# Fitting a minibinder to a PemK-like protein

A tyrosine, with its broad ring and hydrogen-bonding tip, is the most distinctive residue on the surface examined here. It belongs to the target, a PemK-like protein from Bacillota, which was paired with a 63-residue minibinder.

Target sequence: MDLPRLVQSKDIHRGKIFYVALPYTQGRPFRFVEKDGQHEDLYRIIERPDGFEGVSEPETGKRRSESLEVVTGIKLRPCIIIQKDQYNHNEKYPFVVVLPIATLTKEHKQRPIFKRLIEHNDLDQFYYLGNDCYITVNDPKRVYKNTLFYVEGRLKIEESDIDMDELMMRFAECLAVKKIRSE

Starting binder: MKKRKRIVDLKLDDDPEEKREDNVLVIRVPPRQVQILIFDDDGNLKKAFLVQTPPGGRIEIDE

Predicted structure:
Amino acid sequence: MDLPRLVQSKDIHRGKIFYVALPYTQGRPFRFVEKDGQHEDLYRIIERPDGFEGVSEPETGKRRSESLEVVTGIKLRPCIIIQKDQYNHNEKYPFVVVLPIATLTKEHKQRPIFKRLIEHNDLDQFYYLGNDCYITVNDPKRVYKNTLFYVEGRLKIEESDIDMDELMMRFAECLAVKKIRSE
Amino acid sequence: MKKRKRIVDLKLDDDPEEKREDNVLVIRVPPRQVQILIFDDDGNLKKAFLVQTPPGGRIEIDE
């Protein structure tokens, strides 16, 4: 099995689809990094039922806050690049802007909004890709370029079939842009 | 035997922004993040997490 490969900066273009390592919110208990104490430079992951609560001093019982290093979960999600290539190819700019791609569930397909999405593809918050995949147009993410992975045939989405001008018009509508200046 | 613990080195050399050892990929995400991705034998993502303000040393994880 070939492992996902990190994307080279030269391959980052507007309209391309990559997997992105996206942090996600986890429920309690929260996880933290704690120094082992017995070994130099060794850390471990712990769960803390009290979360971010401060530490009581043993002698006085007084509480004081502490700096904590939090562990956050990550998922690989397919996303489309919407940032223009001027910034994509700027080596001193470490970010790209993406829109996540989601999959319709059987439950989604019974809802009127998603039936409209599939049949007419005329909503501003979504862009239908076919094969039960859609772009969440109202959910832009700014991510680091070095968190992008090549898709490598794992998704059946034809990038050339995506109308980027239409996608960006929907994105502007999601932000309530009322006037777009002429070229 | 049952649950194995693995020590992952978070220190990255100056040039590479990533380091790979077997099924573990460590990515430095400037300015203060390290991402750790662990894959199964089939190449699917088994476990992944981000450490804010990375310790710069080694971290013990449960496989």

All structures and binding effects below came from computation, not experiment. Each round made several substitutions in the best binder so far, the incumbent. Residues are the binder's unless identified as the target's.

## Round 1

The variant had tyrosine in place of Leu45, phenylalanine in place of Leu50, threonine in place of Pro55 and serine in place of Arg58. The starting binder had no reliable pose, so these residues had no assignable contacts.

Benchmarked against the start, the variant ranked lower for predicted binding. It also lacked a reliable pose, leaving the difference unexplained.

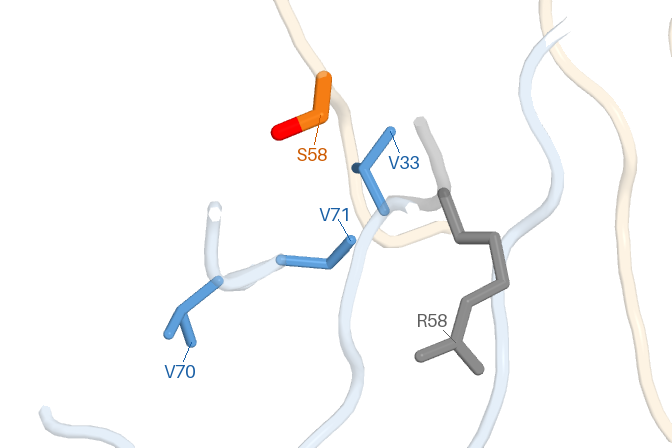
Serine in place of Arg58 near target Val33, Val70 and Val71, with the old binder overlaid on the new pose; old side chains are gray, new ones orange and target residues blue. The close-ups each come from a single predicted structure, whose polar contacts are dashed; the text counts only contacts that most of the models share.

## Round 2

Phenylalanine went in place of Arg28 on strand 3, and glutamate in place of Ala48 on strand 5. Neither original had a known partner.

The modelled interface was likely worse than the incumbent's. Both substitutions shifted the charge toward negative, but without a dependable pose no cause could be assigned.

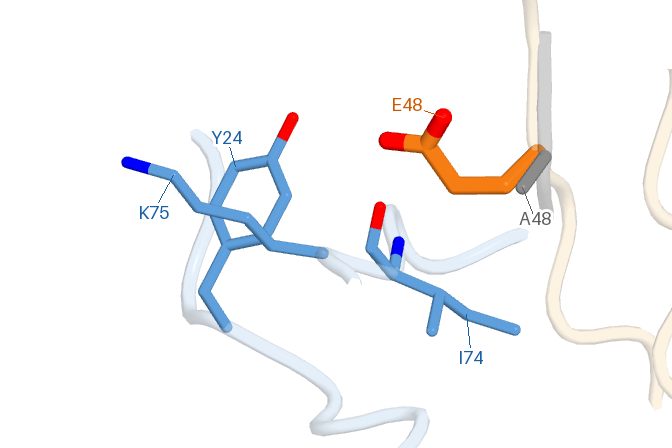
Glutamate in place of Ala48, with target Tyr24, Ile74 and Lys75.

## Round 3

Two hydrophobic strand residues with no established contacts became polar: asparagine in place of Leu37 and serine in place of Phe49.

With these substitutions, predicted affinity fell. The binder's position stayed uncertain, although losing nonpolar surface may have left it less to bury.

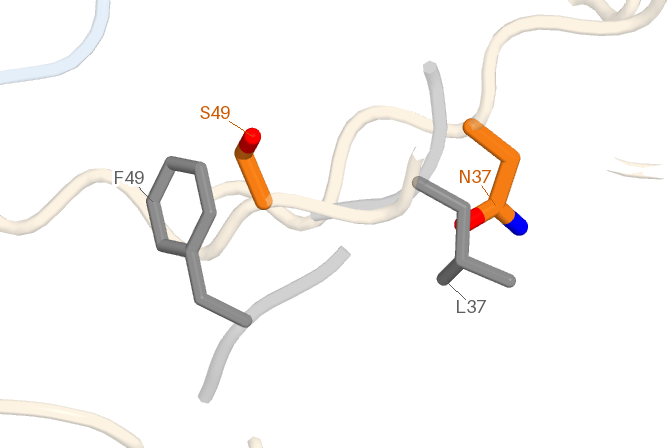
Serine in place of Phe49 and asparagine in place of Leu37, with the old binder overlaid and no target residue near enough to draw.

## Round 4

This round tried asparagine in place of Ile7, leucine in place of Pro30, lysine in place of Leu50 and aspartate in place of Glu60, all strand positions without defined partners.

The calculation placed the variant below the incumbent. No trustworthy contacts emerged to explain why.

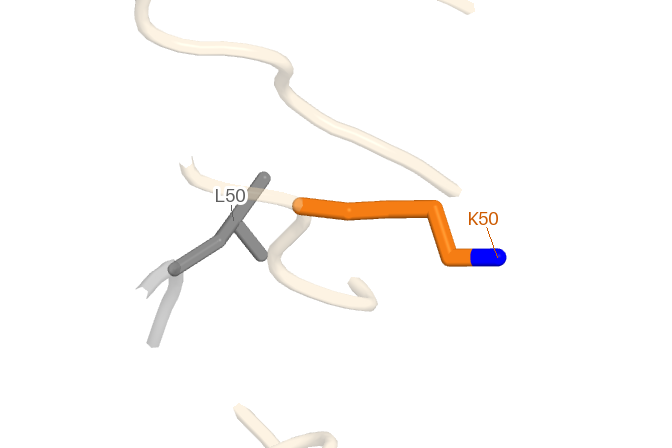
Lysine in place of Leu50, with the old binder overlaid and no target residue within drawing range.

## Round 5

Glycine went in place of Ala48 on strand 5, and serine in place of Gly57 in a loop, again with no earlier contacts to consult.

The result was a predicted gain in affinity, and the variant became the incumbent. A credible pose appeared, with Gly48 hydrogen-bonded backbone to backbone with target Ile74, and Ser57 against target Tyr43. Glycine may have eased the pairing of strands while serine added a small packing surface, but their contributions could not be separated.

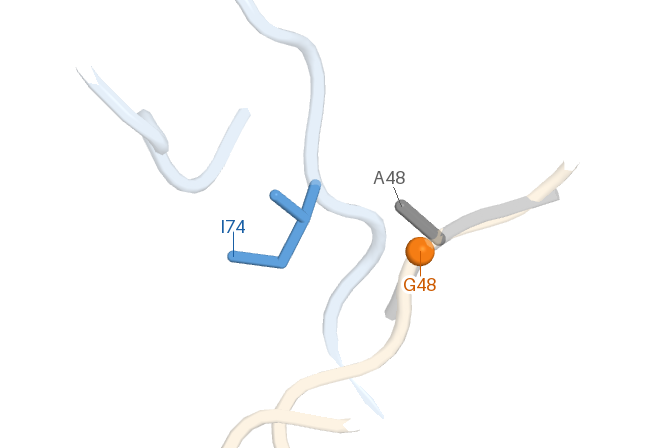
Glycine in place of Ala48, beside target Ile74.

## Round 6

The substitutions were valine in place of Ile7, lysine in place of Arg20, glutamate in place of Pro30 and histidine in place of Leu45. Ile7 had rested on target Leu42, and Pro30 on target Tyr144. Arg20 had touched target Leu3 and hydrogen-bonded to the backbone of target Pro4, while Leu45 lay against target Ile74, Lys75 and Leu76.

Modelled engagement of the target waned sharply. The pose became unreliable, perhaps because shorter or more polar side chains disturbed several contacts at once.

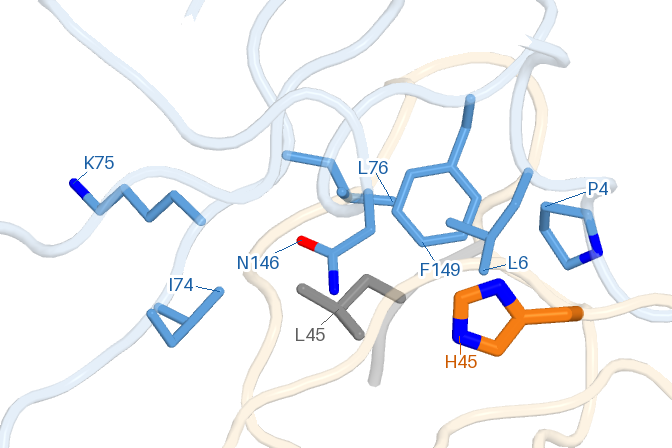
Histidine in place of Leu45, overlaid on the earlier pose near target Ile74, Lys75 and Leu76.

## Round 7

Phenylalanine went in place of Gln35 on strand 4, and glutamine in place of Leu50 on strand 5. Both originals had touched target Ile74, and Leu50 had also packed and paired backbones with target Thr72.

This variant ranked higher for predicted binding and became the incumbent. Phe35 reached target Ala21, Ile74, Tyr144 and Thr147, while Gln50 kept the backbone bond and its contact with target Ile74. The ring plausibly filled a largely nonpolar patch, offsetting contacts lost at Pro30 and Thr53, though it was not tested alone.

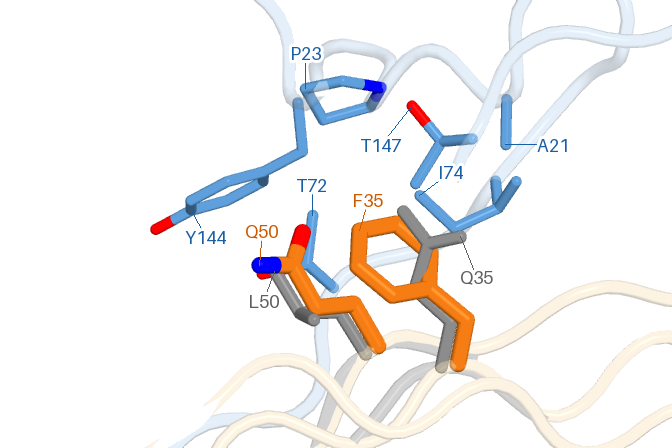
Glutamine in place of Leu50 and phenylalanine in place of Gln35, with target Ala21, Thr72, Ile74 and Tyr144.

## Round 8

The variant carried valine in place of Leu25, tryptophan in place of Phe39, glutamate in place of Gly48 and leucine in place of Ser57. Leu25 had met target Phe149, and Phe39 target Leu3, Pro4 and Leu76. Gly48 and Ser57 had retained their partners, target Ile74 and Tyr43.

The computed interface was likely far worse than the incumbent's, and no firm pose remained. Most of these side chains grew, so crowding was a reasonable suspect.

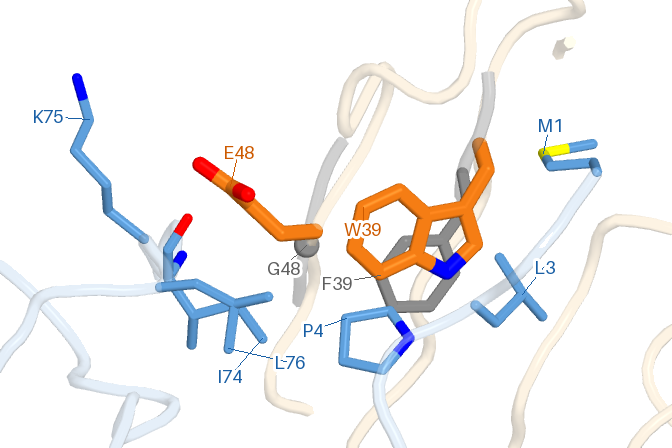
Tryptophan in place of Phe39 and glutamate in place of Gly48, with target Leu3, Pro4, Ile74 and Leu76.

## Round 9

Methionine went in place of Arg20, asparagine in place of Asp22, aspartate in place of Asn23 and alanine in place of Leu37. The first three had lain along the target's N-terminus, where Arg20 hydrogen-bonded to the backbone. Leu37 had packed against target Ile74 and Phe149.

Predicted affinity fell steeply, and the binder could no longer be placed with confidence. Methionine lacks arginine's hydrogen-bond donors and alanine lacks leucine's reach, so either loss could have mattered.

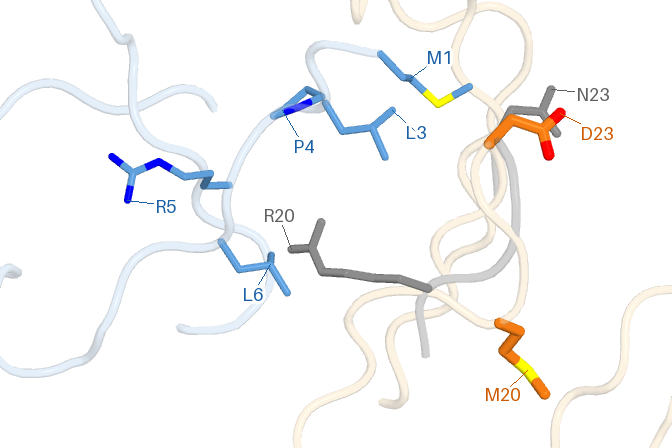
Methionine in place of Arg20 and aspartate in place of Asn23, with target Met1, Leu3 and Pro4.

## Round 10

Serine went in place of both Pro16 and Glu17, loop residues with little or no target contact. Strand 5 received leucine in place of Phe49, which had packed on target Arg31, Ile45 and Val71, and arginine in place of Gln52, which had grazed target Glu69.

The prediction put this variant above the incumbent, which it replaced. The serines stayed peripheral and Leu49 made only light contacts, but Arg52 settled against target Glu69. Complementary charge may have helped, as may new contacts elsewhere, including Leu25 with target Leu6.

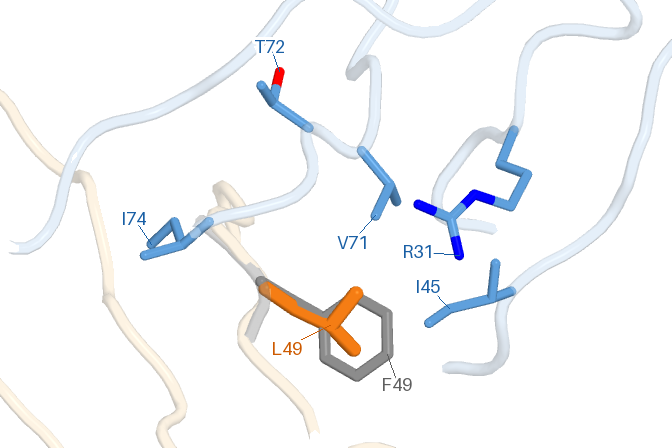
Leucine in place of Phe49, with target Arg31, Ile45 and Val71.

## Round 11

Three side chains shrank: glycine in place of Phe35, alanine in place of Asp42 and valine in place of Ile59. Phe35 had covered target Ala21, Ile74 and Thr147, Asp42 had brushed target Met1 and Arg154, and Ile59 had spanned target Tyr43 and Ile45.

The outcome was a predicted loss in affinity. Gly35 scarcely reached target Ile74, Ala42 lost target Arg154, and Val59 lost target Tyr43. The pose survived, so thinner packing was a likely cause.

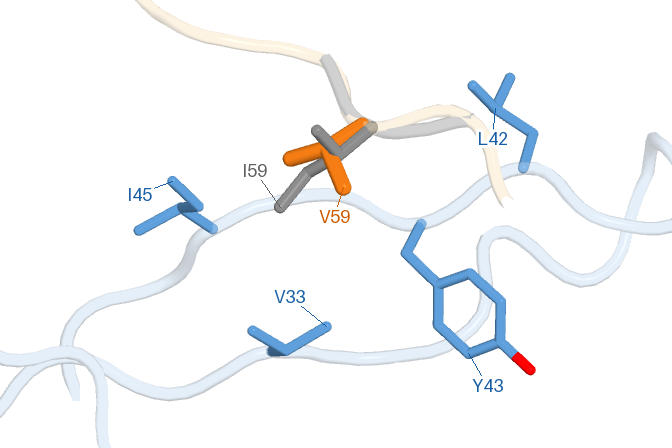
Valine in place of Ile59, with target Tyr43 and Ile45.

## Round 12

This round tried leucine in place of Arg20, tryptophan in place of Phe39, proline in place of Gly48 and tyrosine in place of Glu60. Arg20 and Phe39 had contacted target Leu3 and Pro4. Gly48 and Glu60 had paired backbones with target Ile74 and Tyr43 respectively, and Glu60 had also leaned on target Arg44.

Computed engagement dropped greatly, leaving no dependable pose. Proline lacks a backbone NH and suits strand pairing poorly, though the other substitutions could also have contributed.

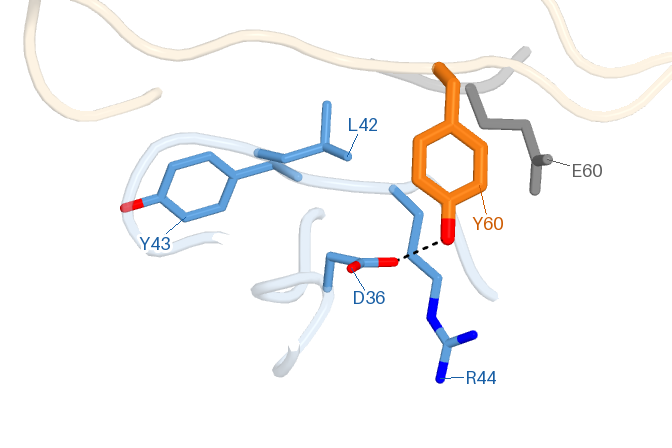
Tyrosine in place of Glu60, with target Leu42, Tyr43 and Arg44.

## Round 13

Isoleucine went in place of Leu25, aspartate in place of Pro31 and leucine in place of Thr53. Leu25 had packed on target Leu6 and Phe149, Pro31 had skimmed target Tyr144, and Thr53 had rested on target Tyr43.

The variant ranked higher for predicted binding and became the incumbent. Ile25 switched to target Leu3, Asp31 made no steady contact, and Leu53 bridged target Val33 and Tyr43. Elsewhere, Ile27 gained target Asn146 and Thr147, and Gln33 hydrogen-bonded to target Tyr144. These additions probably outweighed the few contacts lost.

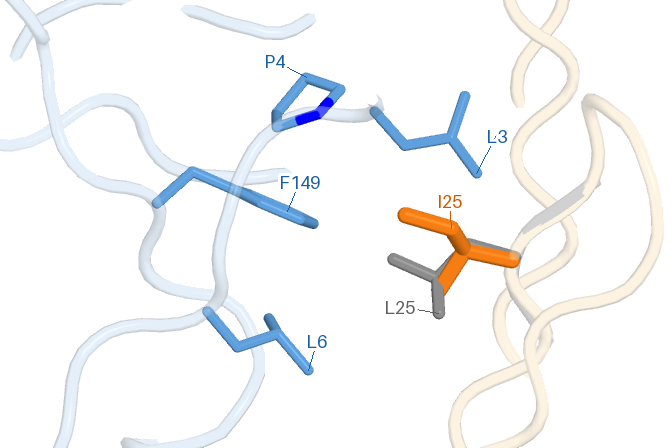
Isoleucine in place of Leu25, with target Leu3, Leu6 and Phe149.

## Round 14

The variant had valine in place of Glu18, leucine in place of Val29, alanine in place of Gly48 and leucine in place of Gln50. Glu18 had touched target Leu6 and Val29 target Tyr144, while Gly48 and Gln50 had paired with the backbone of target Ile74 and Thr72.

The modelled interface was likely much worse than the incumbent's. Yet both backbone bonds persisted, and Leu29, Ala48 and Leu50 all added packing. Arg20 lost its hydrogen bond and Ile27 some contacts, hinting that extra bulk shifted the fit, but the contacts did not fully explain so large a drop.

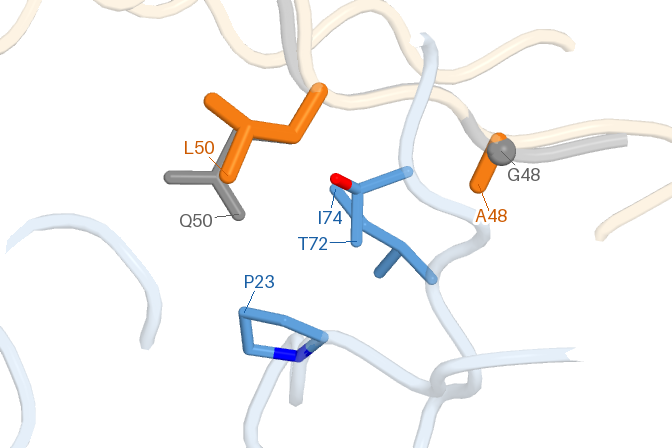
Leucine in place of Gln50 and alanine in place of Gly48, with target Pro23, Thr72 and Ile74.

## Round 15

Phenylalanine went in place of Ile7, alanine in place of Ile27, leucine in place of Phe35 and glycine in place of Leu45. The originals had packed, in order, on target Leu42; Leu6, Asn146 and Thr147; the patch around Ile74 and Tyr144; and Lys75 and Leu76.

Predicted affinity fell heavily, and the pose became uncertain. Trimming three well-engaged side chains together probably removed too much hydrophobic contact.

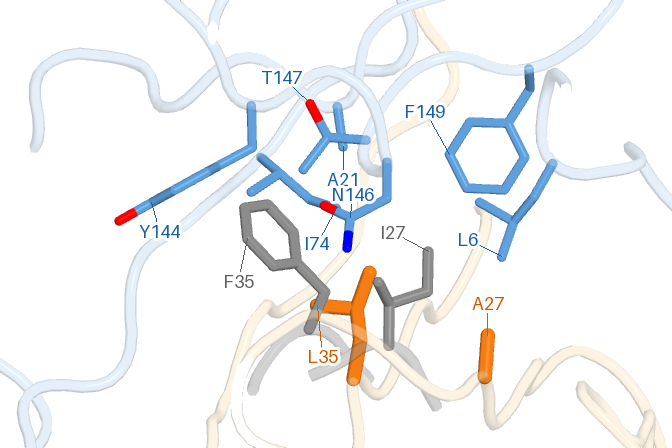
Leucine in place of Phe35 and alanine in place of Ile27, with target Leu6, Ile74, Tyr144 and Thr147.

## Round 16

The substitutions were valine in place of Glu18, tyrosine in place of Pro30, methionine in place of Phe39 and phenylalanine in place of Ile59. The originals had met, in order, target Leu6; Tyr144; Leu3, Pro4 and Leu76; and Tyr43 and Ile45.

The calculation placed the variant far below the incumbent, without a credible pose. The replacements were largely nonpolar, suggesting that shape mattered as well as hydrophobicity, but none could be singled out.

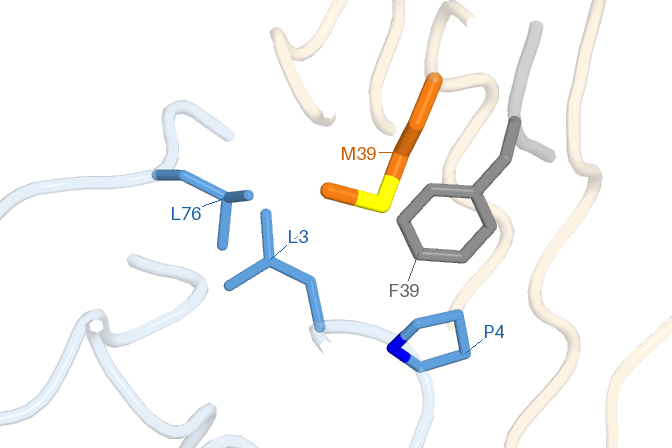
Methionine in place of Phe39, with target Leu3, Pro4 and Leu76.

## What the target wants

The best design was that of round 13, which also carried the substitutions of rounds 5, 7 and 10. It ranked far above the start for predicted binding and had a confidently modelled interface.

Final binder: MKKRKRIVDLKLDDDSSEKREDNVIVIRVPDRQVFILIFDDDGNLKKGLQVRLPPGSRIEIDE

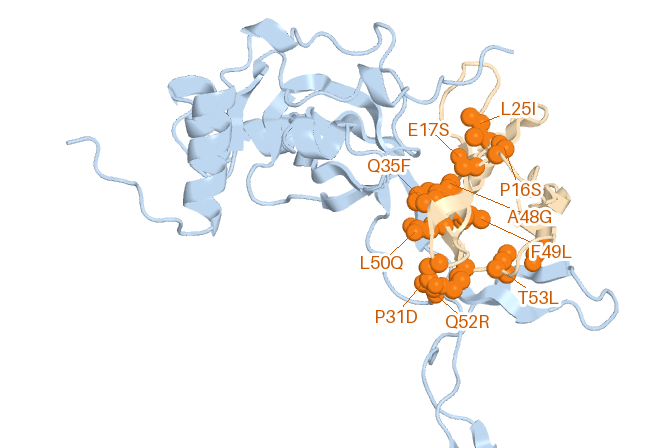
The whole final complex, with the target pale blue, the binder pale orange and side chains that differ from the start as orange spheres.

The predictions favored backbone pairing at two places: Gly48 and Gln50 with target Ile74 and Thr72, and Arg58 and Glu60 with target Asp41 and Tyr43. Around these, they favored fitted hydrophobic side chains: Phe35 and Leu37 over target Ile74, Phe39 and Leu45 at target Leu76, Ile27 by target Leu6, and Leu53 and Ile59 on target Tyr43. Compact Val29 and Pro30 lay on target Tyr144. Polar support came from Gln33 bonding to that tyrosine, Arg20 bonding to the backbone of target Pro4, and Arg52 forming a salt bridge with target Glu69.

The predictions disfavored variants that replaced Gly48, Arg20 or Phe39, shrank Phe35, Leu37 or Ile27, or gave up leucine at position 45. Because substitutions always came in groups, these are cautions about combinations and do not prove any one residue essential.